# Design review: a minibinder for a YCII-related domain-containing protein

The target is a YCII-related domain-containing protein from Agaricomycetes.

Target sequence: MSSQPSSAPARQKFIVYAPDMSDEGAFQRRLSVRQSHLDNATIQAGNGVVKLGGAMLTPESIVPGAEKKMVGSVFVCEAESLEAVRNLMENDVYYTNGVWDKEKLVILPLVLAIANLPAPA

Starting binder sequence: SERERRLQAGQEFFEREVRRVIRLEGPTPAEKAALVQRAYKEALEAARTEEEKQELAFRLYRFADRALSEAGQEEVLERAFFL

In silico complex, binder last:
Amino acid sequence: MSSQPSSAPARQKFIVYAPDMSDEGAFQRRLSVRQSHLDNATIQAGNGVVKLGGAMLTPESIVPGAEKKMVGSVFVCEAESLEAVRNLMENDVYYTNGVWDKEKLVILPLVLAIANLPAPA
Amino acid sequence: SERERRLQAGQEFFEREVRRVIRLEGPTPAEKAALVQRAYKEALEAARTEEEKQELAFRLYRFADRALSEAGQEEVLERAFFL
Repeated sequence: MSSQPSSAPARQKFIVYAPDMSDEGAFQRRLSVRQSHLDNATIQAGNGVVKLGGAMLTPESIVPGAEKKMVGSVFVCEAESLEAVRNLMENDVYYTNGVWDKEKLVILPLVLAIANLPAPA
Repeated sequence: SERERRLQAGQEFFEREVRRVIRLEGPTPAEKAALVQRAYKEALEAARTEEEKQELAFRLYRFADRALSEAGQEEVLERAFFL
């Protein structure tokens, strides 16, 4: 008797755009809880849920010699549903500790047409 | 003050660790970032309140940003902090 193949639903890609709160304390809150966020993001990358992740910076941050300031997060996720991605984001310490602006959080399905970013080593 | 001396000790520990990591010649940027992340976590143990943690974390990040950028190791900064 042959084993049955998995019938798991097809996974879809999602873009997550998560700007930080605009108050002066948001950056310090991000820095203070970063380790918990990083731990979770690392787990989700290892599980294949987070395919791309990083910080958004101020435009001034790319000027040579400028101090770099993070102003949000971006992710590309693969998951079974938009609800699964939303649950993941809403349980993130950046969401629960007022780092991300909950009113500006965007999660949308993504069709990936071009992918030429080198993987971080 | 006792509070300031405690926070300063955590900051100095982190600064020593970042300077040491900058000088290592074997590790990849990812491995260096892991060392910086560990030092950051350990240094933050000097903070006893949320306000102290936010203040100390800011000091640590500003040092890492400046030191790694000046050393031409911005990829280490990015991997350690930009997620």

All structures and effects described here are predictions from a structural model, unverified by experiment.

## 1. Binder position 81

This design puts tyrosine in place of Phe81, which rests against target Arg34. The replacement probably impairs binding, the model predicts, and is dropped. No reliable bound structure emerges, but the site may have trouble accommodating a polar hydroxyl.

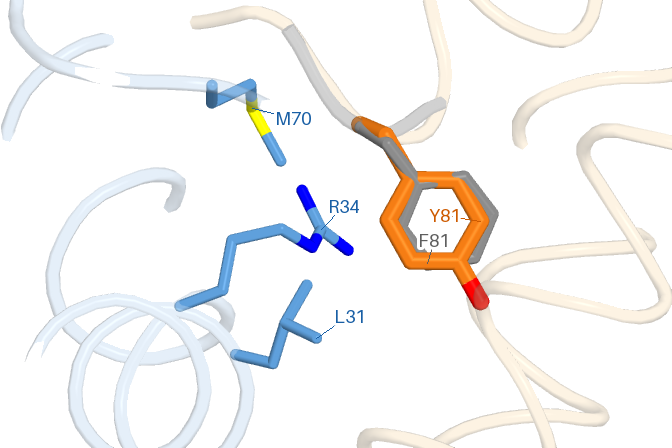
Tyrosine (orange) in place of binder Phe81 (gray), with target Leu31, Arg34 and Met70 (blue). Dashes in these pictures mark polar contacts in a single prediction; the discussion ignores those that don't recur across predictions.

## 2. Binder positions 50 and 82

Leucine goes in place of Glu50, which hydrogen-bonds to target Ser32, and isoleucine in place of Phe82, which contacts target Ala55, Leu57, Lys68 and Met70. Incorporating both is predicted to reduce affinity sharply, so neither stays. The binder's placement becomes uncertain; losing either the hydrogen bond or the ring's broad packing could be responsible.

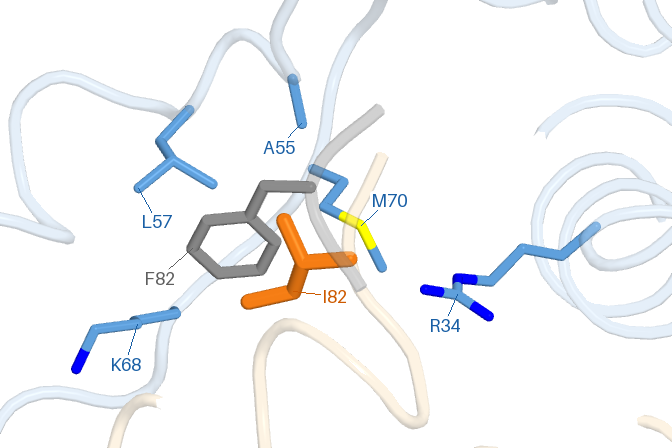
Isoleucine in place of binder Phe82, with target Ala55, Leu57, Lys68 and Met70.

## 3. Binder position 54

Tyrosine stands in place of Gln54, which lies against target Gln28, Arg29 and Ser32. The computed change in binding is a large decrease, and glutamine stays. There is no dependable complex to inspect, though a rigid ring may be too bulky beside this target helix.

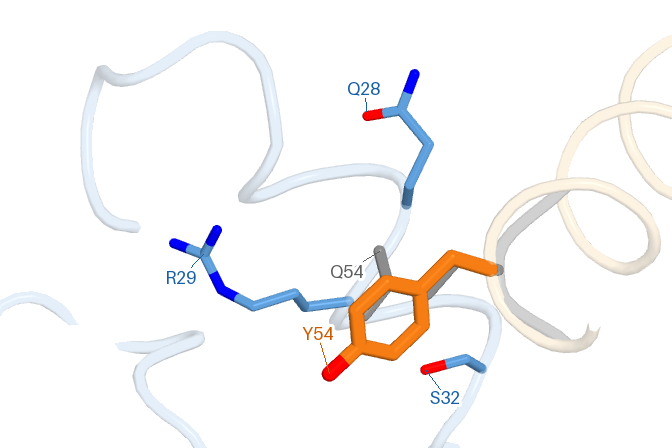
Tyrosine in place of binder Gln54, with target Gln28, Arg29 and Ser32.

## 4. Binder positions 54 and 57

Phenylalanine in place of Gln54 accompanies valine in place of Ala57, which touches Leu31 and Ser32 on the same target helix. Against the best design so far, predicted binding is far worse, and both are discarded. The model cannot settle on a complex. Crowding is plausible, since both side chains grow.

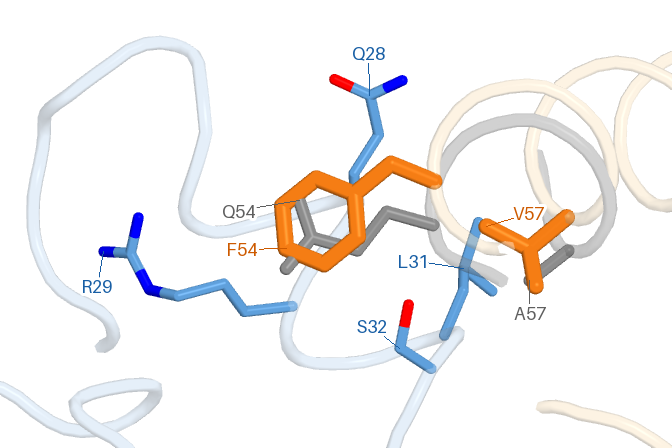
Phenylalanine and valine in place of binder Gln54 and Ala57, with target Gln28, Arg29, Leu31 and Ser32.

## 5. Binder positions 58 and 83

Serine goes in place of Phe58, which meets target Phe27 and Gln28, and arginine in place of Leu83, which meets target Leu38, Ala41 and Gly53. The pair is expected to impair binding severely and is dropped. No trustworthy structure results, but each replacement removes a nonpolar side chain that probably helps seat the binder.

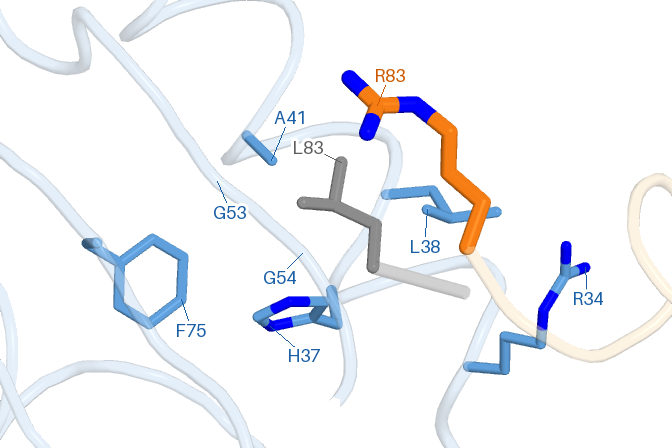
Arginine in place of binder Leu83, with target His37, Leu38, Ala41 and Gly53.

## 6. Binder positions 65 and 69

This design has glutamate in place of Asp65 and arginine in place of Ser69. Both original residues hydrogen-bond to target Lys68, and the aspartate also forms a salt bridge with it. Incorporating the pair is predicted to boost affinity, and both carry forward.

Binder Glu65 lies against target Glu67 despite their like charges, while binder Arg69 only grazes target Gly65 and Ala66. Target Lys68 loses its backbone hydrogen bond to binder Tyr61 but gains a salt bridge with binder Glu78. That new pairing may matter more than the replacements' own contacts.

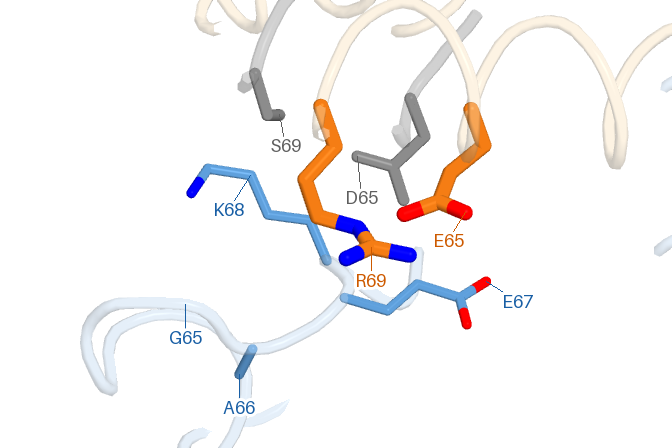
Glutamate and arginine in place of binder Asp65 and Ser69, with target Gly65, Ala66, Glu67 and Lys68.

## 7. Binder positions 75 and 80

Tyrosine goes in place of Glu75, which brushes target Ala121, and tryptophan in place of Ala80, whose backbone hydrogen-bonds to target Arg34. Computed binding shows a large decrease, so neither is kept. The tyrosine packs against target Ala121, the backbone bond survives, and binder Gln37 gains hydrogen bonds to target Arg34 and Gln35. These contacts do not explain the loss.

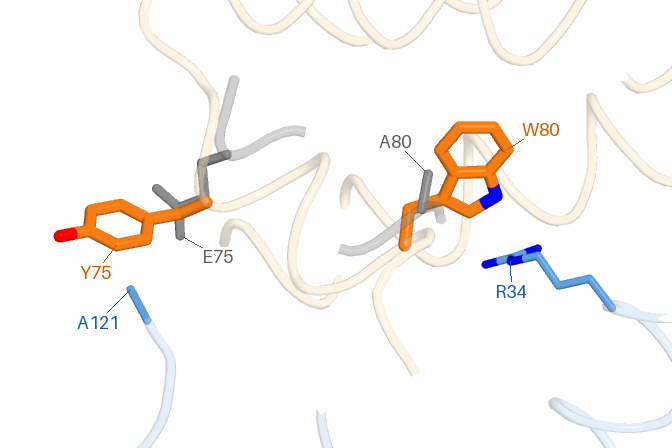
Tryptophan and tyrosine in place of binder Ala80 and Glu75, with target Arg34 and Ala121.

## 8. Binder position 54

Glutamate stands in place of Gln54, beside target Gln28, Arg29 and Ser32. Predicted binding roughly matches the best design so far, which keeps glutamine. Glutamate touches the same residues, suggesting that shape matters more here than charge.

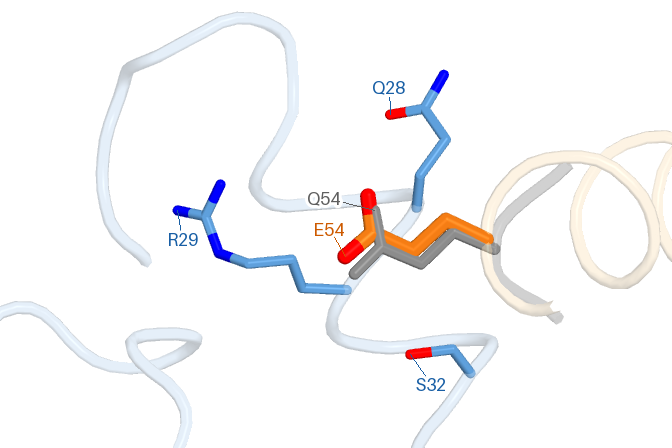
Glutamate in place of binder Gln54, with target Gln28, Arg29 and Ser32.

## 9. Binder positions 58 and 62

Aspartate goes in place of Phe58, which contacts target Phe27 and Gln28, and histidine in place of Arg62, which forms a salt bridge with target Glu67. Together they are expected to impair binding and are set aside. The aspartate reaches only target Gln28, and the histidine scarcely meets target Phe27 and Glu67. Lost nonpolar packing, the lost salt bridge or both could account for this.

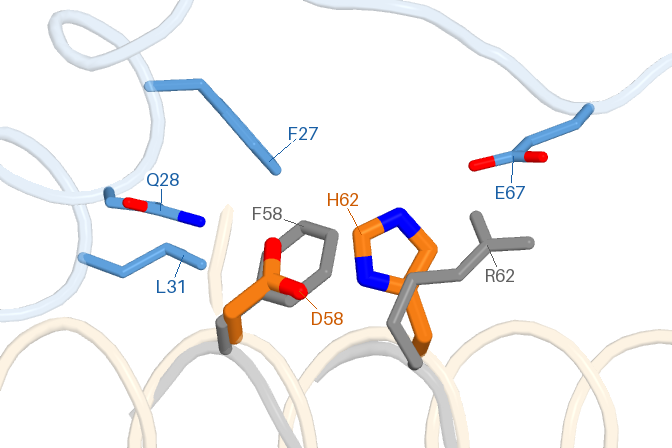
Aspartate and histidine in place of binder Phe58 and Arg62, with target Phe27, Gln28 and Glu67.

## 10. Binder position 54

This design puts proline in place of Gln54, the neighbor of target Gln28, Arg29 and Ser32. Incorporating it is predicted to reduce affinity, so glutamine remains. Contact with target Arg29 disappears, as does the hydrogen bond from binder Lys53 to the backbone of target Ser32. Proline lacks a backbone amide hydrogen and may distort the binder's helix.

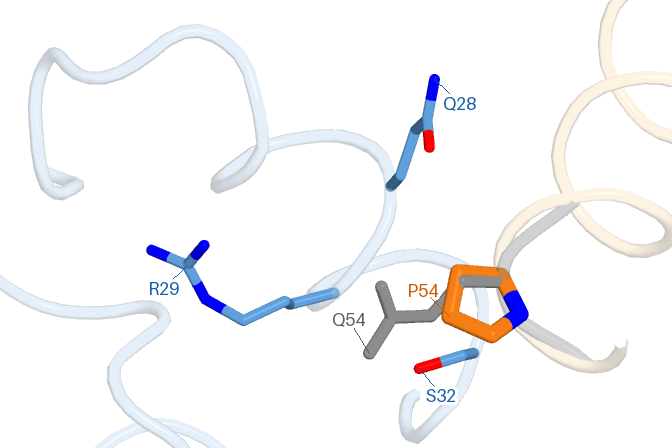
Proline in place of binder Gln54, with target Gln28, Arg29 and Ser32.

## 11. Binder positions 57 and 58

Tryptophan goes in place of Ala57, which touches target Leu31, and valine in place of Phe58, which touches target Phe27 and Gln28. The computed effect is a steep decrease in binding, and both are dropped. The bound arrangement is uncertain. Tryptophan may overfill a tight space, while valine may be too short to stand in for the ring.

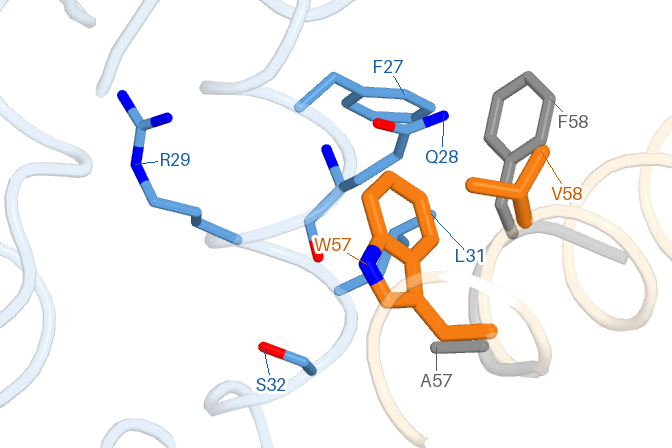
Tryptophan and valine in place of binder Ala57 and Phe58, overlaid on the earlier design's pose, with target Phe27, Gln28 and Leu31.

## 12. Binder position 80

Aspartate stands in place of Ala80, whose backbone bonds to target Arg34. Modelled binding is about equivalent to the best design so far, so alanine stays. The aspartate adds a salt bridge to target Arg34, and binder Phe82 gains a backbone bond to target Ala55, but binder Arg62 loses its bridge to target Glu67. These changes may cancel.

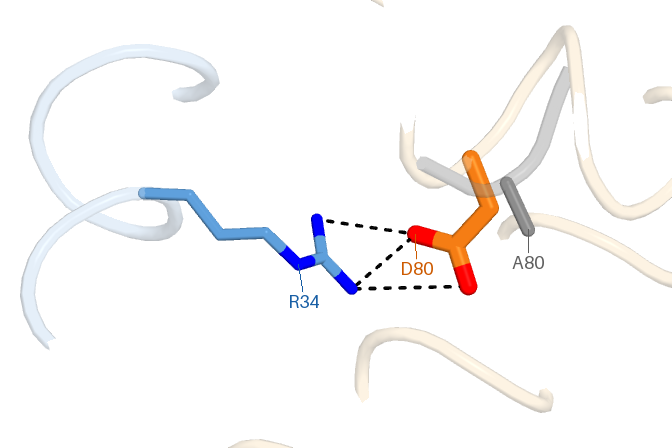
Aspartate in place of binder Ala80, with target Arg34.

## 13. Binder position 37

Methionine goes in place of Gln37, which only skims target Arg34 and Leu38. By the model's prediction it probably improves binding, and it carries forward. Methionine settles against target Arg34, Gln35 and Leu38, and its flexible, nonpolar chain likely suits the leucine and the carbon stems of the polar residues. Elsewhere, binder Tyr61 gains contact with target Met70, and binder Phe82 a backbone bond to target Ala55.

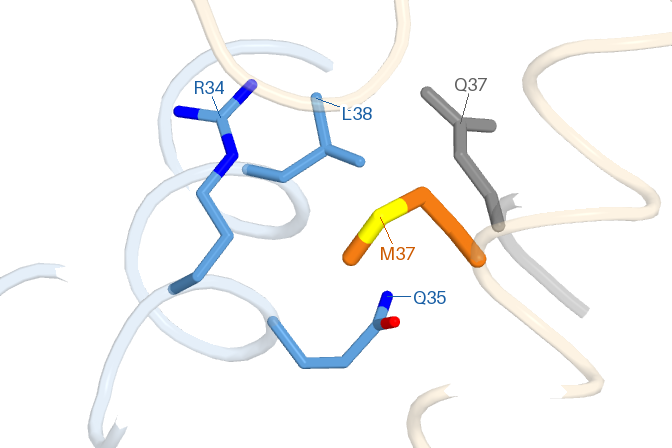
Methionine in place of binder Gln37, with target Arg34, Gln35 and Leu38.

## 14. Binder positions 69 and 83

Glutamate goes in place of Arg69, which has no lasting target contact, and valine in place of Leu83, which rests on target Ala41 and Gly53. Incorporating both is predicted to reduce affinity, and neither stays. Valine lies against target Arg34 and Leu38 instead, while binder Met37 loses contact with target Gln35 and Leu38. The shorter side chain may seat the tail less well, though the charge reversal could contribute.

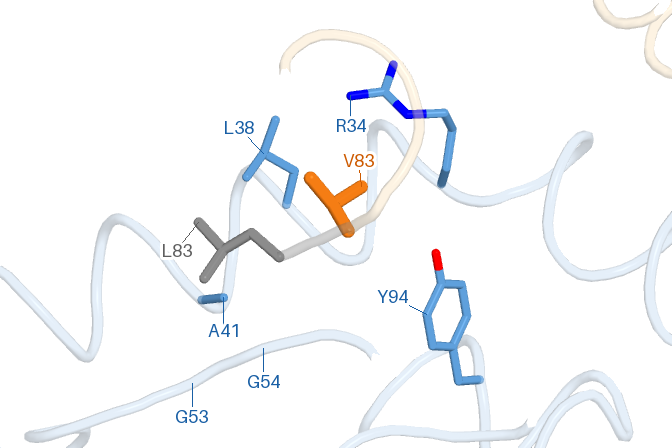
Valine in place of binder Leu83, with target Arg34, Leu38, Ala41 and Gly53.

## 15. Binder positions 40, 58 and 62

This design has tryptophan in place of Tyr40, tyrosine in place of Phe58 and histidine in place of Arg62. The original residues respectively hydrogen-bond to the backbone of target Leu31, cover target Phe27, Gln28 and Leu31, and pair with target Glu67. Computed binding decreases, and all are dropped.

Tryptophan touches target Leu31 without the hydrogen bond, tyrosine retains only target Gln28, and histidine forms no salt bridge. Any of these losses could contribute.

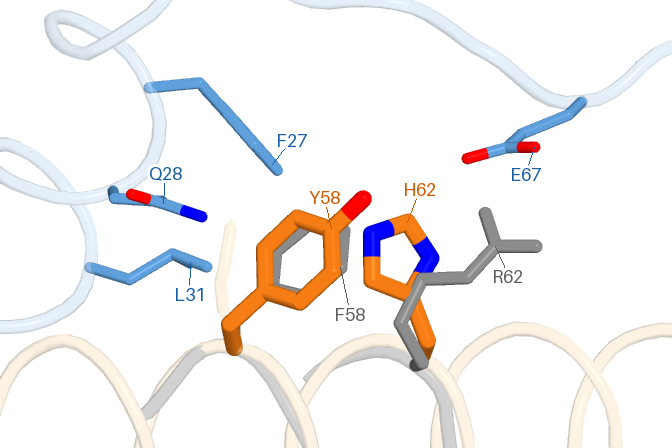
Tyrosine and histidine in place of binder Phe58 and Arg62, with target Phe27, Gln28, Leu31 and Glu67.

## 16. Binder positions 50 and 81

Isoleucine goes in place of Glu50, which hydrogen-bonds to target Ser32, and valine in place of Phe81, which leans on target Arg34. Compared with the best design so far, predicted binding is far worse, so both are discarded. No convincing complex forms. Isoleucine's side chain cannot hydrogen-bond and valine offers less packing surface; either may matter.

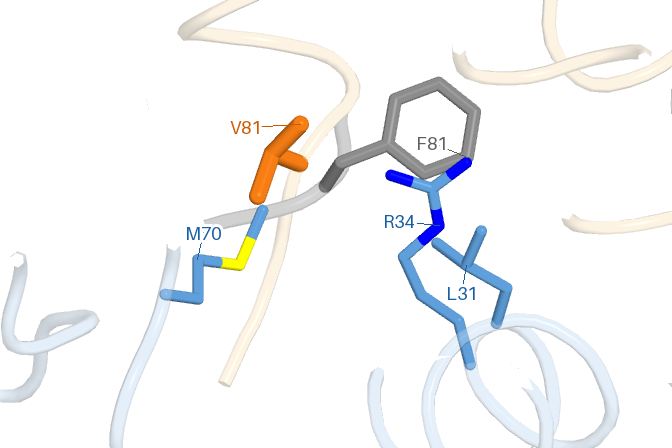
Valine in place of binder Phe81, with target Leu31, Arg34 and Met70.

## 17. Binder positions 40, 58 and 80

This design has glutamate in place of Tyr40, leucine in place of Phe58 and valine in place of Ala80. The tyrosine contacts target Leu31 and Arg34, the phenylalanine covers target Phe27, Gln28 and Leu31, and the alanine's backbone bonds to target Arg34. The combination is expected to improve binding and carries forward.

Binder Glu40 forms a salt bridge with target Arg34 and a hydrogen bond with target Gln35. Leucine preserves the ring's contacts, and valine keeps the backbone bond. The new polar pairing is a plausible source of the gain, but no replacement is tested alone.

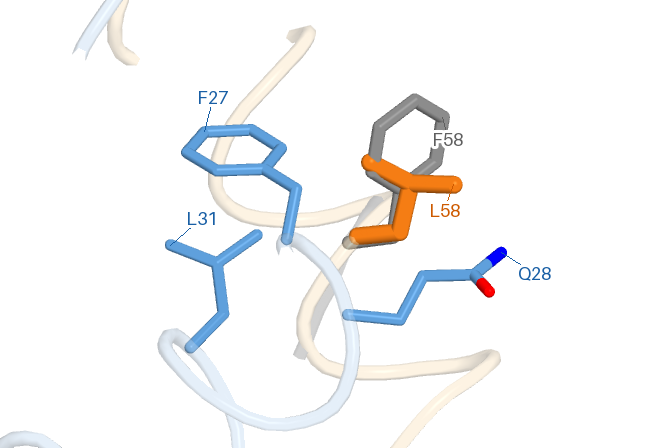
Leucine in place of binder Phe58, with target Phe27, Gln28 and Leu31.

## 18. Binder position 24

Lysine stands in place of Leu24, a loop residue without sustained target contact. Incorporating it is predicted to leave affinity about the same, and it is not kept. Lysine also stays clear of the target, which probably explains the result.

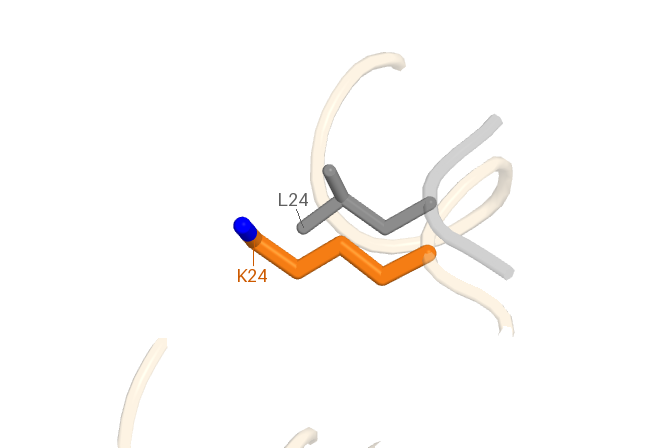
Lysine in place of binder Leu24, with no target residue near enough to draw.

## 19. Binder position 34

Arginine goes in place of the binder's Ala34, a helix residue with no persistent target contact. Computed binding shows essentially no change, and alanine stays. Even this longer side chain finds no stable partner, suggesting that the position lies outside the interface.

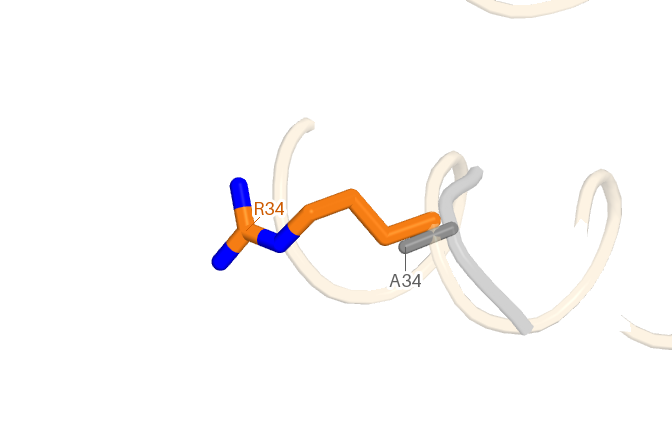
Arginine in place of binder Ala34, with no target residue near enough to draw.

## The resulting binder

Design 17 is the best overall, with a confidently modelled interface and predicted binding far better than the starting design's. Its new residues are Met37, Glu40, Leu58, Glu65, Arg69 and Val80.

Final binder sequence: SERERRLQAGQEFFEREVRRVIRLEGPTPAEKAALVMRAEKEALEAARTEEEKQELALRLYRFAERALREAGQEEVLERVFFL

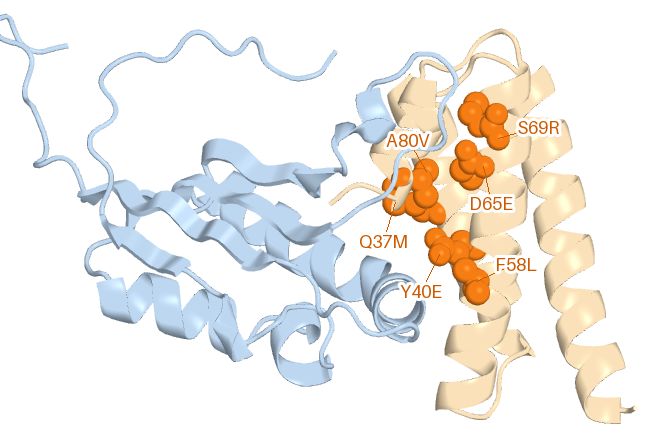
The final complex, with the target pale blue, the binder pale orange and side chains that differ from the start as orange spheres.

## What this target wants from a binder

The predictions favor close nonpolar packing on target Phe27 and Leu31, supplied by the binder's small Ala57, hydrophobic Leu58 and aromatic Tyr61. Beside them, binder position 54 suits glutamine or glutamate. Farther along the target helix, they favor binder Met37 against target Leu38, and an acidic binder residue 40 facing target Arg34 and Gln35.

Near the binder's tail, the favored arrangement pairs Glu78 with target Lys68. Binder Phe81 covers target Leu31 and Arg34, binder Phe82 sits among target Ala55, Leu57 and Met70, and binder Leu83 reaches target Leu38 and Gly53. Binder position 80 bonds through its backbone and accepts alanine, aspartate or valine.

On the binder, the predictions argue directly against tyrosine or proline at 54 and tyrosine at 81. With less certainty, because these replacements come in combinations, they disfavor larger residues at 57, polar or short ones at 58, nonpolar ones at 50, histidine at 62, tryptophan at 80, and smaller or charged side chains at 81 to 83.